Our target is a lysozyme from Pseudomonadota: MSESIRIATPLTKLSEGLRLRSYVCPAGKLTIGYGHTGYDVTPGLTITQERADALLEADLAKALAGVRKYVHVPLTAQQEAALVDFVFNLGAERLRTSTLLRLLNSGNYASVSTQLPRWVYGEVNGKAKRLPGLIVRRRANVAMWETRS

We start from this antibody Fv, with its heavy chain (HC) and light chain (LC) each numbered sequentially: VH: DVQLQESGPSLVKPSQTLSLTCSVTGDSITGSHGSWIRKFPGNRLEYMGYVFSEESTYYNPSLKSRISITRDTSKNQYYLDLNSVTTEDTATYYCANSFFEYWGQGTLVTVSA VL: DIVLTQSPATLSVTPGNSVSLSCRASQSVYFYLHWYQQKSHESPRLLIKYVDNLASGIPSRFRGRGRGTRFRLSINSVETEDFGMYFCQQSYNLPFTFGGGTKLEIK

In silico complex, binder last:
Amino acid sequence: MSESIRIATPLTKLSEGLRLRSYVCPAGKLTIGYGHTGYDVTPGLTITQERADALLEADLAKALAGVRKYVHVPLTAQQEAALVDFVFNLGAERLRTSTLLRLLNSGNYASVSTQLPRWVYGEVNGKAKRLPGLIVRRRANVAMWETRS
Amino acid sequence: DVQLQESGPSLVKPSQTLSLTCSVTGDSITGSHGSWIRKFPGNRLEYMGYVFSEESTYYNPSLKSRISITRDTSKNQYYLDLNSVTTEDTATYYCANSFFEYWGQGTLVTVSA
Amino acid sequence: DIVLTQSPATLSVTPGNSVSLSCRASQSVYFYLHWYQQKSHESPRLLIKYVDNLASGIPSRFRGRGRGTRFRLSINSVETEDFGMYFCQQSYNLPFTFGGGTKLEIK
Repeated sequence: MSESIRIATPLTKLSEGLRLRSYVCPAGKLTIGYGHTGYDVTPGLTITQERADALLEADLAKALAGVRKYVHVPLTAQQEAALVDFVFNLGAERLRTSTLLRLLNSGNYASVSTQLPRWVYGEVNGKAKRLPGLIVRRRANVAMWETRS
Repeated sequence: DVQLQESGPSLVKPSQTLSLTCSVTGDSITGSHGSWIRKFPGNRLEYMGYVFSEESTYYNPSLKSRISITRDTSKNQYYLDLNSVTTEDTATYYCANSFFEYWGQGTLVTVSA
Repeated sequence: DIVLTQSPATLSVTPGNSVSLSCRASQSVYFYLHWYQQKSHESPRLLIKYVDNLASGIPSRFRGRGRGTRFRLSINSVETEDFGMYFCQQSYNLPFTFGGGTKLEIK
């Protein structure tokens, strides 16, 4: 598949974790595999590892399409991978309306490293809270964005 | 500030089960992977596996039939069980978080008759 | 399993001089390559993540480079506190694997 999806996959897998039986995530959505949600997830559903991998590939492809739809400046494969994981985690609408996107599309690549750390909140018992898992994930996104390799 | 600390016996007899606890302070383990790594005499490190939930675990194939990694979110602890140990399981055992940013201090376990 | 081969096994250096440590992967790990320092009686300490990103609190004399299968860790002007073991680790595929280590010792 695309190079940016290959680069993003190990981070997304580790960050989402694997569940082979459907569960209700903190946001109230039926979830399975590596963070997959949708109408195809029903209570009690179980899947194989192979199916979880296929869902992840399809979901990352959807995230990539979102990145390419809204980012209008050139990206390296690593930069694109960082945003693919971001969109996978938070959704394309969050990218579309973000200060991050406005600054990036104006040519300010350096600002992405300062904007990504802002995206560390999740809902716990109805309240927004900084989540250690998201803090670590955004640091990995920044490292991925900044890598010169 | 997240801290991890291993605890358990320092001496285990061959054929017994090695059982270790990783106590985590400074944050909840819910939503995180807990990993176990061991370091053999001679400085070889081996990744043993992780737990994310009761249905989301990974075990190194080299250990799959002997290893179990579990957690208790109410106690904020991870657990390692390694069955049927031999002297070759003598090592320092570490727990660590998902991205290995935080490691416990390690605990030496000697397997000896 | 992805095998990481570190060389040299031991590197003797006089403080103030610079060194470079090698890590080679048996297949591409892209940039999913990390470096750890471990001193006697301590747990491993993350030095560099994703090839070339210094971990928090790590001095700028440490530098990483590489991509794919070949990686290096450099230490400019080695200080006495830098002596110890250095390990590379890949996080591209499970099981995660570590290199055999390089011992950095005083000459």

All the structures and binding effects here are computed, and only experiments could confirm them.

Let's begin with LC F31→Y. This CDR-L1 phenylalanine rests against target I7, Q78 and M144. Predicted affinity worsens sharply, so the starting design remains our reference, the best design so far. The mutant cannot be placed reliably on the target, but perhaps this site has no room for an added hydroxyl.

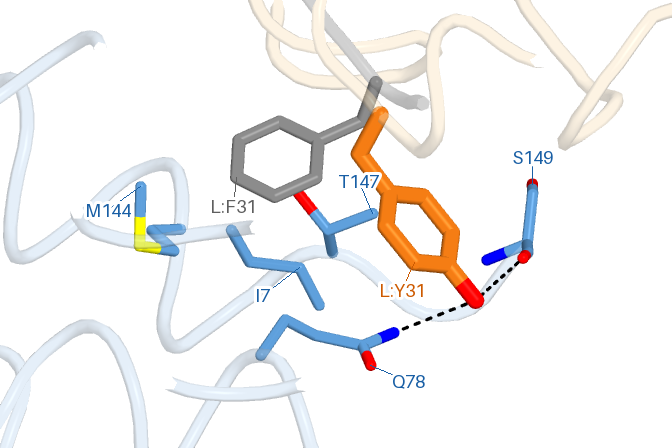
LC F31→Y, with the old side chain gray, the new one orange, and target residues including I7, Q78 and M144 blue. These views use one predicted model apiece and draw its polar contacts as dashes; the description keeps to bonds found in a majority of the models.

Next we pair HC S98→N with LC Y32→L. The CDR-H3 serine only grazes target L14, while the CDR-L1 tyrosine lies against target I7 and P10 and hydrogen-bonds to the backbone of I7 and L11. Swapped into the reference, the pair severely impairs modelled binding. No dependable complex emerges. I suspect the tyrosine, which has more to lose, though we cannot separate the two mutations.

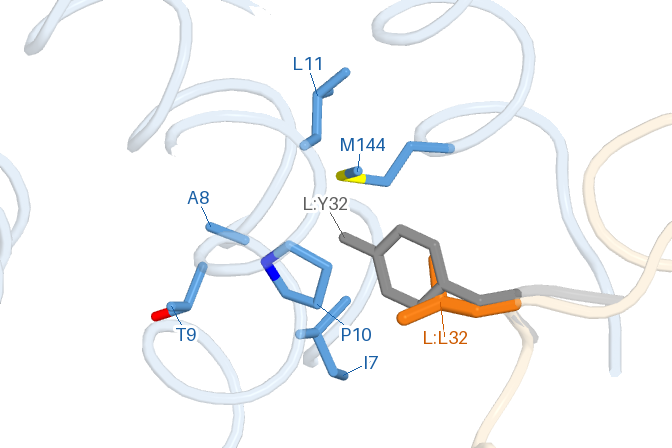
LC Y32→L, overlaid on the reference pose near target I7, P10 and L11.

Now take LC F31→W, again replacing the ring that meets target I7, Q78 and M144. The computed verdict on binding is strongly unfavorable. There is no trustworthy structure to inspect, but tyrosine and tryptophan are both larger than phenylalanine and both add a polar group, so this may be a snug, nonpolar site.

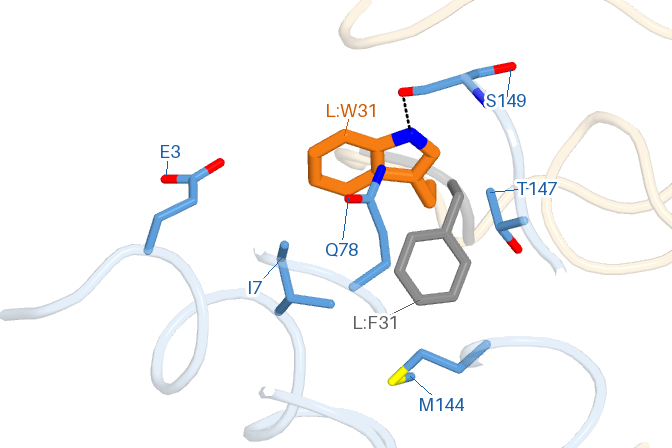
LC F31→W among target I7, Q78, M144 and T147.

Over in CDR-H2, HC F52→D replaces a ring that lies on target G17. This mutant is predicted to lower affinity greatly, and its position on the target is uncertain. Glycine leaves its backbone open for a flat ring to cover, and a short, charged aspartate is probably a poor substitute.

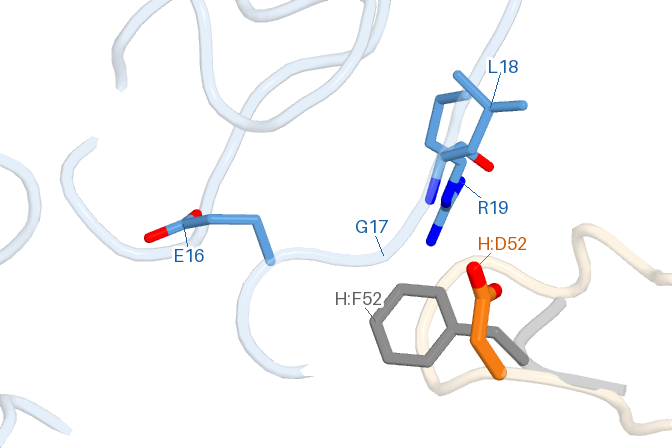
HC F52→D, overlaid on the reference pose beside target E16 through R19.

In the same loop, HC S56→N changes a serine that touches target L18 and hydrogen-bonds to its backbone. Against the reference, predicted binding is stronger, and this mutant becomes the new reference. The asparagine sits against target G17, and HC E55 now meets target R19. Meanwhile, HC F52 loses its contact with G17, and HC S53 its hydrogen bond to R19. The longer amide may let the whole loop settle more favorably.

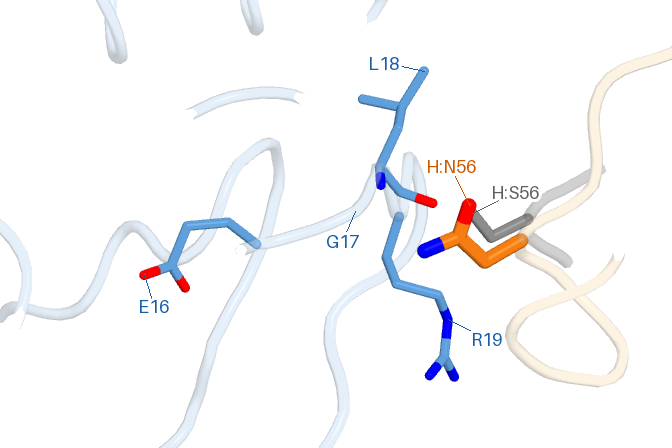
HC S56→N beside target G17, L18 and R19.

We turn to CDR-L2 and LC N53→V. The asparagine touches target A143 and hydrogen-bonds to its backbone and to target T147. After the mutation, the antibody is expected to hold on more loosely, so the reference stays. Valine contacts A143 and T147, while LC V51, D52 and G66 pick up contacts with target T147 or S149. In this setting, those gains apparently do not repay the asparagine's lost hydrogen bonds.

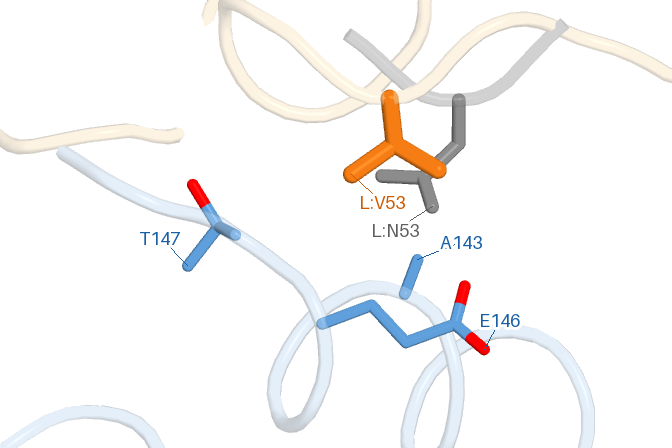
LC N53→V facing target A143, E146 and T147.

In CDR-L3, LC Y92→F takes the hydroxyl off a ring that leans on target P10. Computed affinity falls a long way. Yet phenylalanine still meets P10, and HC F99 even gains target A140. The contacts do not explain this one.

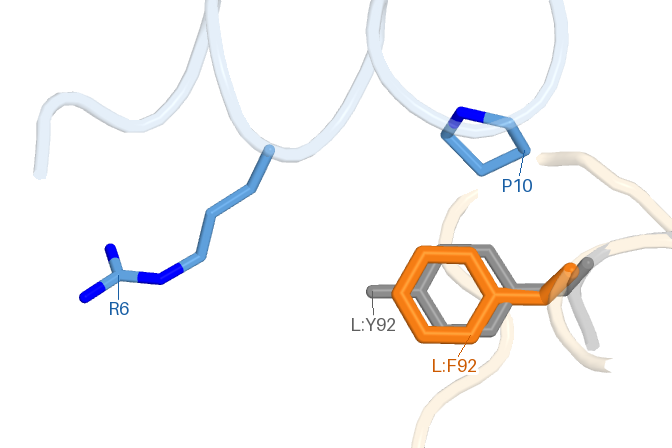
LC Y92→F near target R6 and P10.

Now consider HC F99→P together with LC Y32→D. The CDR-H3 phenylalanine covers target L11, L14 and V136, and the tyrosine is the one that engages target I7, P10 and L11. Introduced into the reference, these mutations badly damage predicted binding, leaving no credible binding geometry. Both remove an aromatic ring from a largely hydrophobic surface, and proline also constrains the backbone, so either could be responsible.

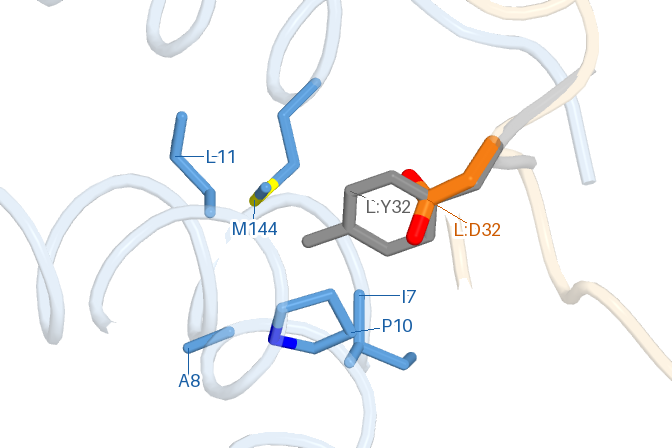
LC Y32→D, overlaid on the reference pose near target I7, P10, L11 and M144.

Another pair is HC N56→E, at the residue next to target G17, and LC Y92→E, at the ring on target P10. We evaluate binding, and the prediction is heavily unfavorable. The model cannot settle on a complex. Putting charge against a glycine or a proline may cost hydration with little return, but neither glutamate is tested alone.

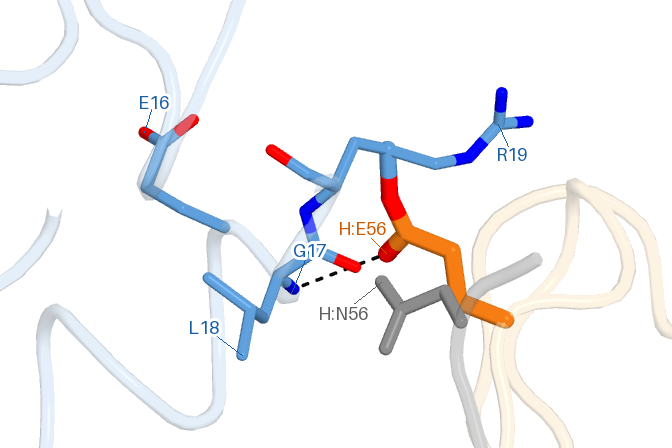
HC N56→E beside target E16 through R19.

Back in CDR-L1, LC Y30→K replaces a tyrosine that, in the current reference, only brushes target E3, R6 and I7. The mutant is modelled as strongly affinity-lowering, with no reliable placement. Such light contacts hardly account for that. Lysine might be repelled by target R6, although E3 is also near, or the ring might help shape its own loop.

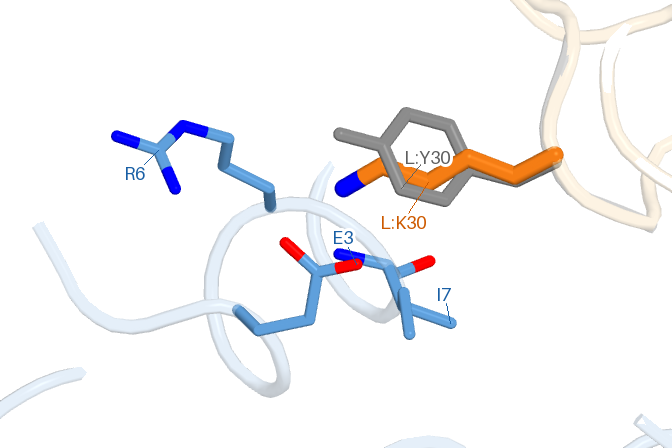
LC Y30→K, overlaid on the reference pose near target E3, R6 and I7.

With LC Y50→F, we alter a CDR-L2 tyrosine that rests on target A140 and A143 and uses its backbone to hydrogen-bond to target T147. Compared with the reference, expected binding is weaker, so tyrosine stays. The ring keeps both alanines and HC F99 gains A140, but the bond to T147 disappears. Since that bond comes from the backbone, removing the hydroxyl may act indirectly, by shifting the loop.

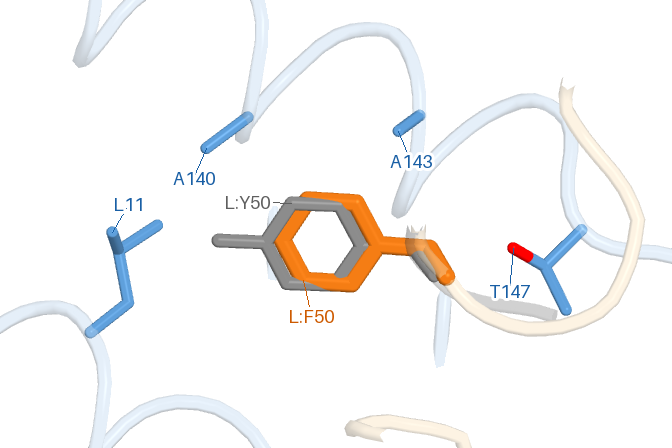
LC Y50→F near target A140, A143 and T147.

Next come HC S32→L and LC D52→S together. The CDR-H1 serine has no lasting contact with the target, and the CDR-L2 aspartate hydrogen-bonds to the backbone of target R148. With both mutations, the antibody is predicted to hold on far more tightly, and we carry both into the reference. Leucine reaches target P132, the new serine merely skims target T147 and R148, and HC F52 regains target G17. The added hydrophobic contact is an attractive explanation, but removing the aspartate could matter too.

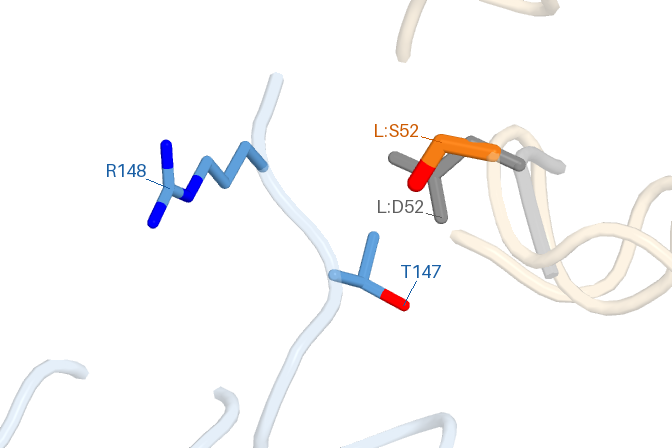
LC D52→S beside target T147 and R148.

On this background we revisit LC N53→V. As before, the asparagine touches target A143 and hydrogen-bonds to its backbone and to target T147. Predicted affinity improves, and valine joins the reference. It now contacts target E146 as well as A143 and T147. Elsewhere, HC L32 gains target V136, HC F99 trades target L14 for A140, LC F31 trades target M144 for Q78, and HC N56 loses its packing against target L18.

So the same mutation gives opposite answers in two backgrounds. Possibly the neighboring LC S52 lets valine seat better, though HC L32 arrives with that serine and may also contribute.

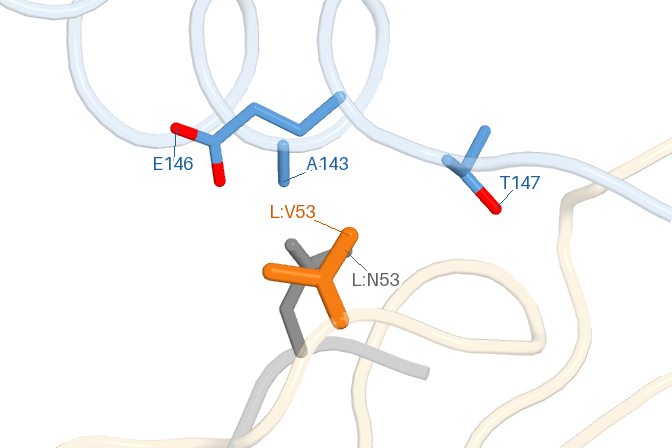
LC N53→V with target A143, E146 and T147.

Staying here, LC V53→S puts a small polar residue in place of the valine that spans target A143, E146 and T147. In the reference, this change greatly weakens computed binding. Serine keeps only A143. HC F99 recovers target L14, but HC F52 loses target S15, LC Y32 loses target M144, and LC K49 loses A143. Serine seems too small to fill this site, and the effect may spread across the interface.

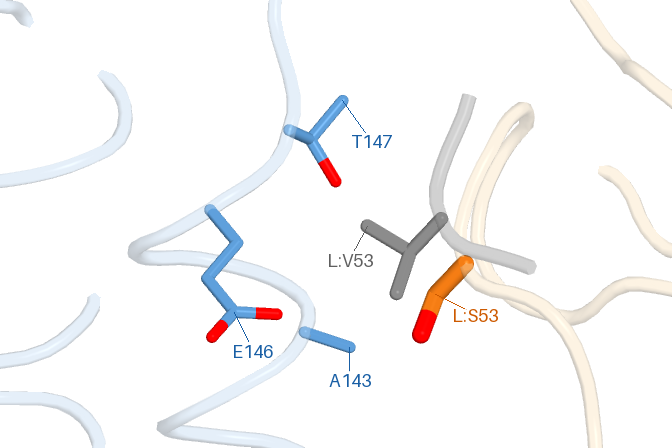
LC V53→S facing target A143, E146 and T147.

Now take LC Y32→F on its own. In the reference, this tyrosine nestles among target I7, P10, L11 and M144, hydrogen-bonding to the backbone of I7 and L11. The call on predicted binding is strongly unfavorable. Phenylalanine retains I7, P10 and M144, but the hydrogen bonds and the L11 contact go. HC F52 also loses target S15, while HC F99 regains target L14. Because only the hydroxyl is removed, we can infer that it helps anchor the ring to this helix.

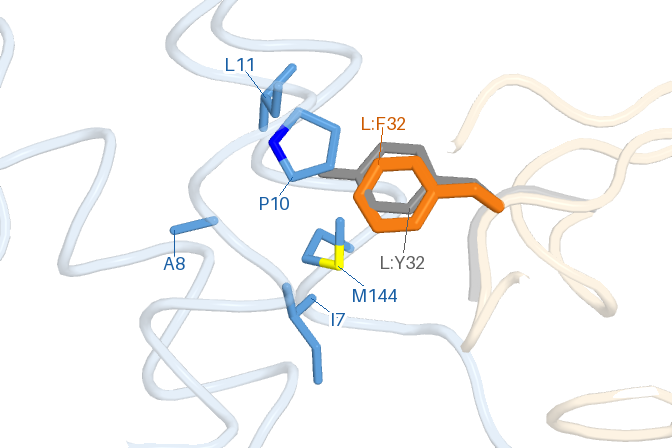
LC Y32→F among target I7, P10, L11 and M144.

Our best design overall, predicted to bind far better than the starting antibody, carries HC S32→L, HC S56→N, LC D52→S and LC N53→V: VH: DVQLQESGPSLVKPSQTLSLTCSVTGDSITGLHGSWIRKFPGNRLEYMGYVFSEENTYYNPSLKSRISITRDTSKNQYYLDLNSVTTEDTATYYCANSFFEYWGQGTLVTVSA VL: DIVLTQSPATLSVTPGNSVSLSCRASQSVYFYLHWYQQKSHESPRLLIKYVSVLASGIPSRFRGRGRGTRFRLSINSVETEDFGMYFCQQSYNLPFTFGGGTKLEIK

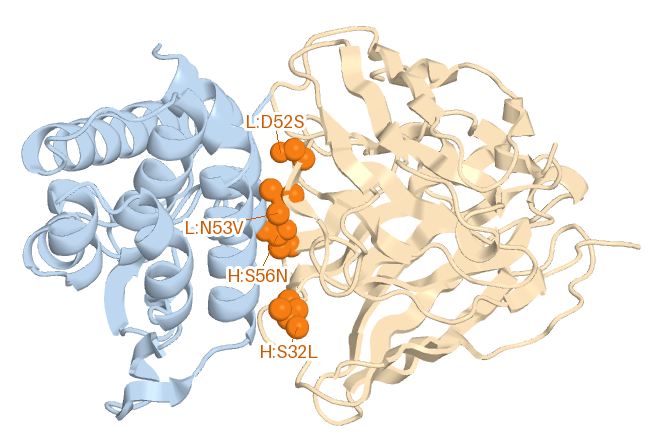
The whole final complex, with the target pale blue, the antibody pale orange, and side chains that differ from the start as orange spheres.

So what does this lysozyme want from a binder? Along the target helix from I7 to L14, the predictions favor particular aromatic residues: phenylalanine at LC 31, and tyrosine at LC 30, 32 and 92. The hydroxyl matters at both LC 32 and LC 92, although we have a structural explanation only for the first. HC H33 and HC F99 also engage this helix, and HC E101 forms a salt bridge with target R139, but no mutant isolates their contributions.

At the target's G17 loop, the predictions favor a ring at HC 52 and asparagine at HC 56. Around target A140 to T147, they favor tyrosine at LC 50 and valine at LC 53. That valine helps only once we have the pair of HC L32, lying on target P132 and V136, and LC S52.

The predictions argue against enlarging LC F31, shrinking LC V53 to serine, stripping hydroxyls from the tyrosines at LC 32, 50 and 92, or trading interface rings for charged side chains. They also favor giving a rejected mutation another try when its neighbors have changed.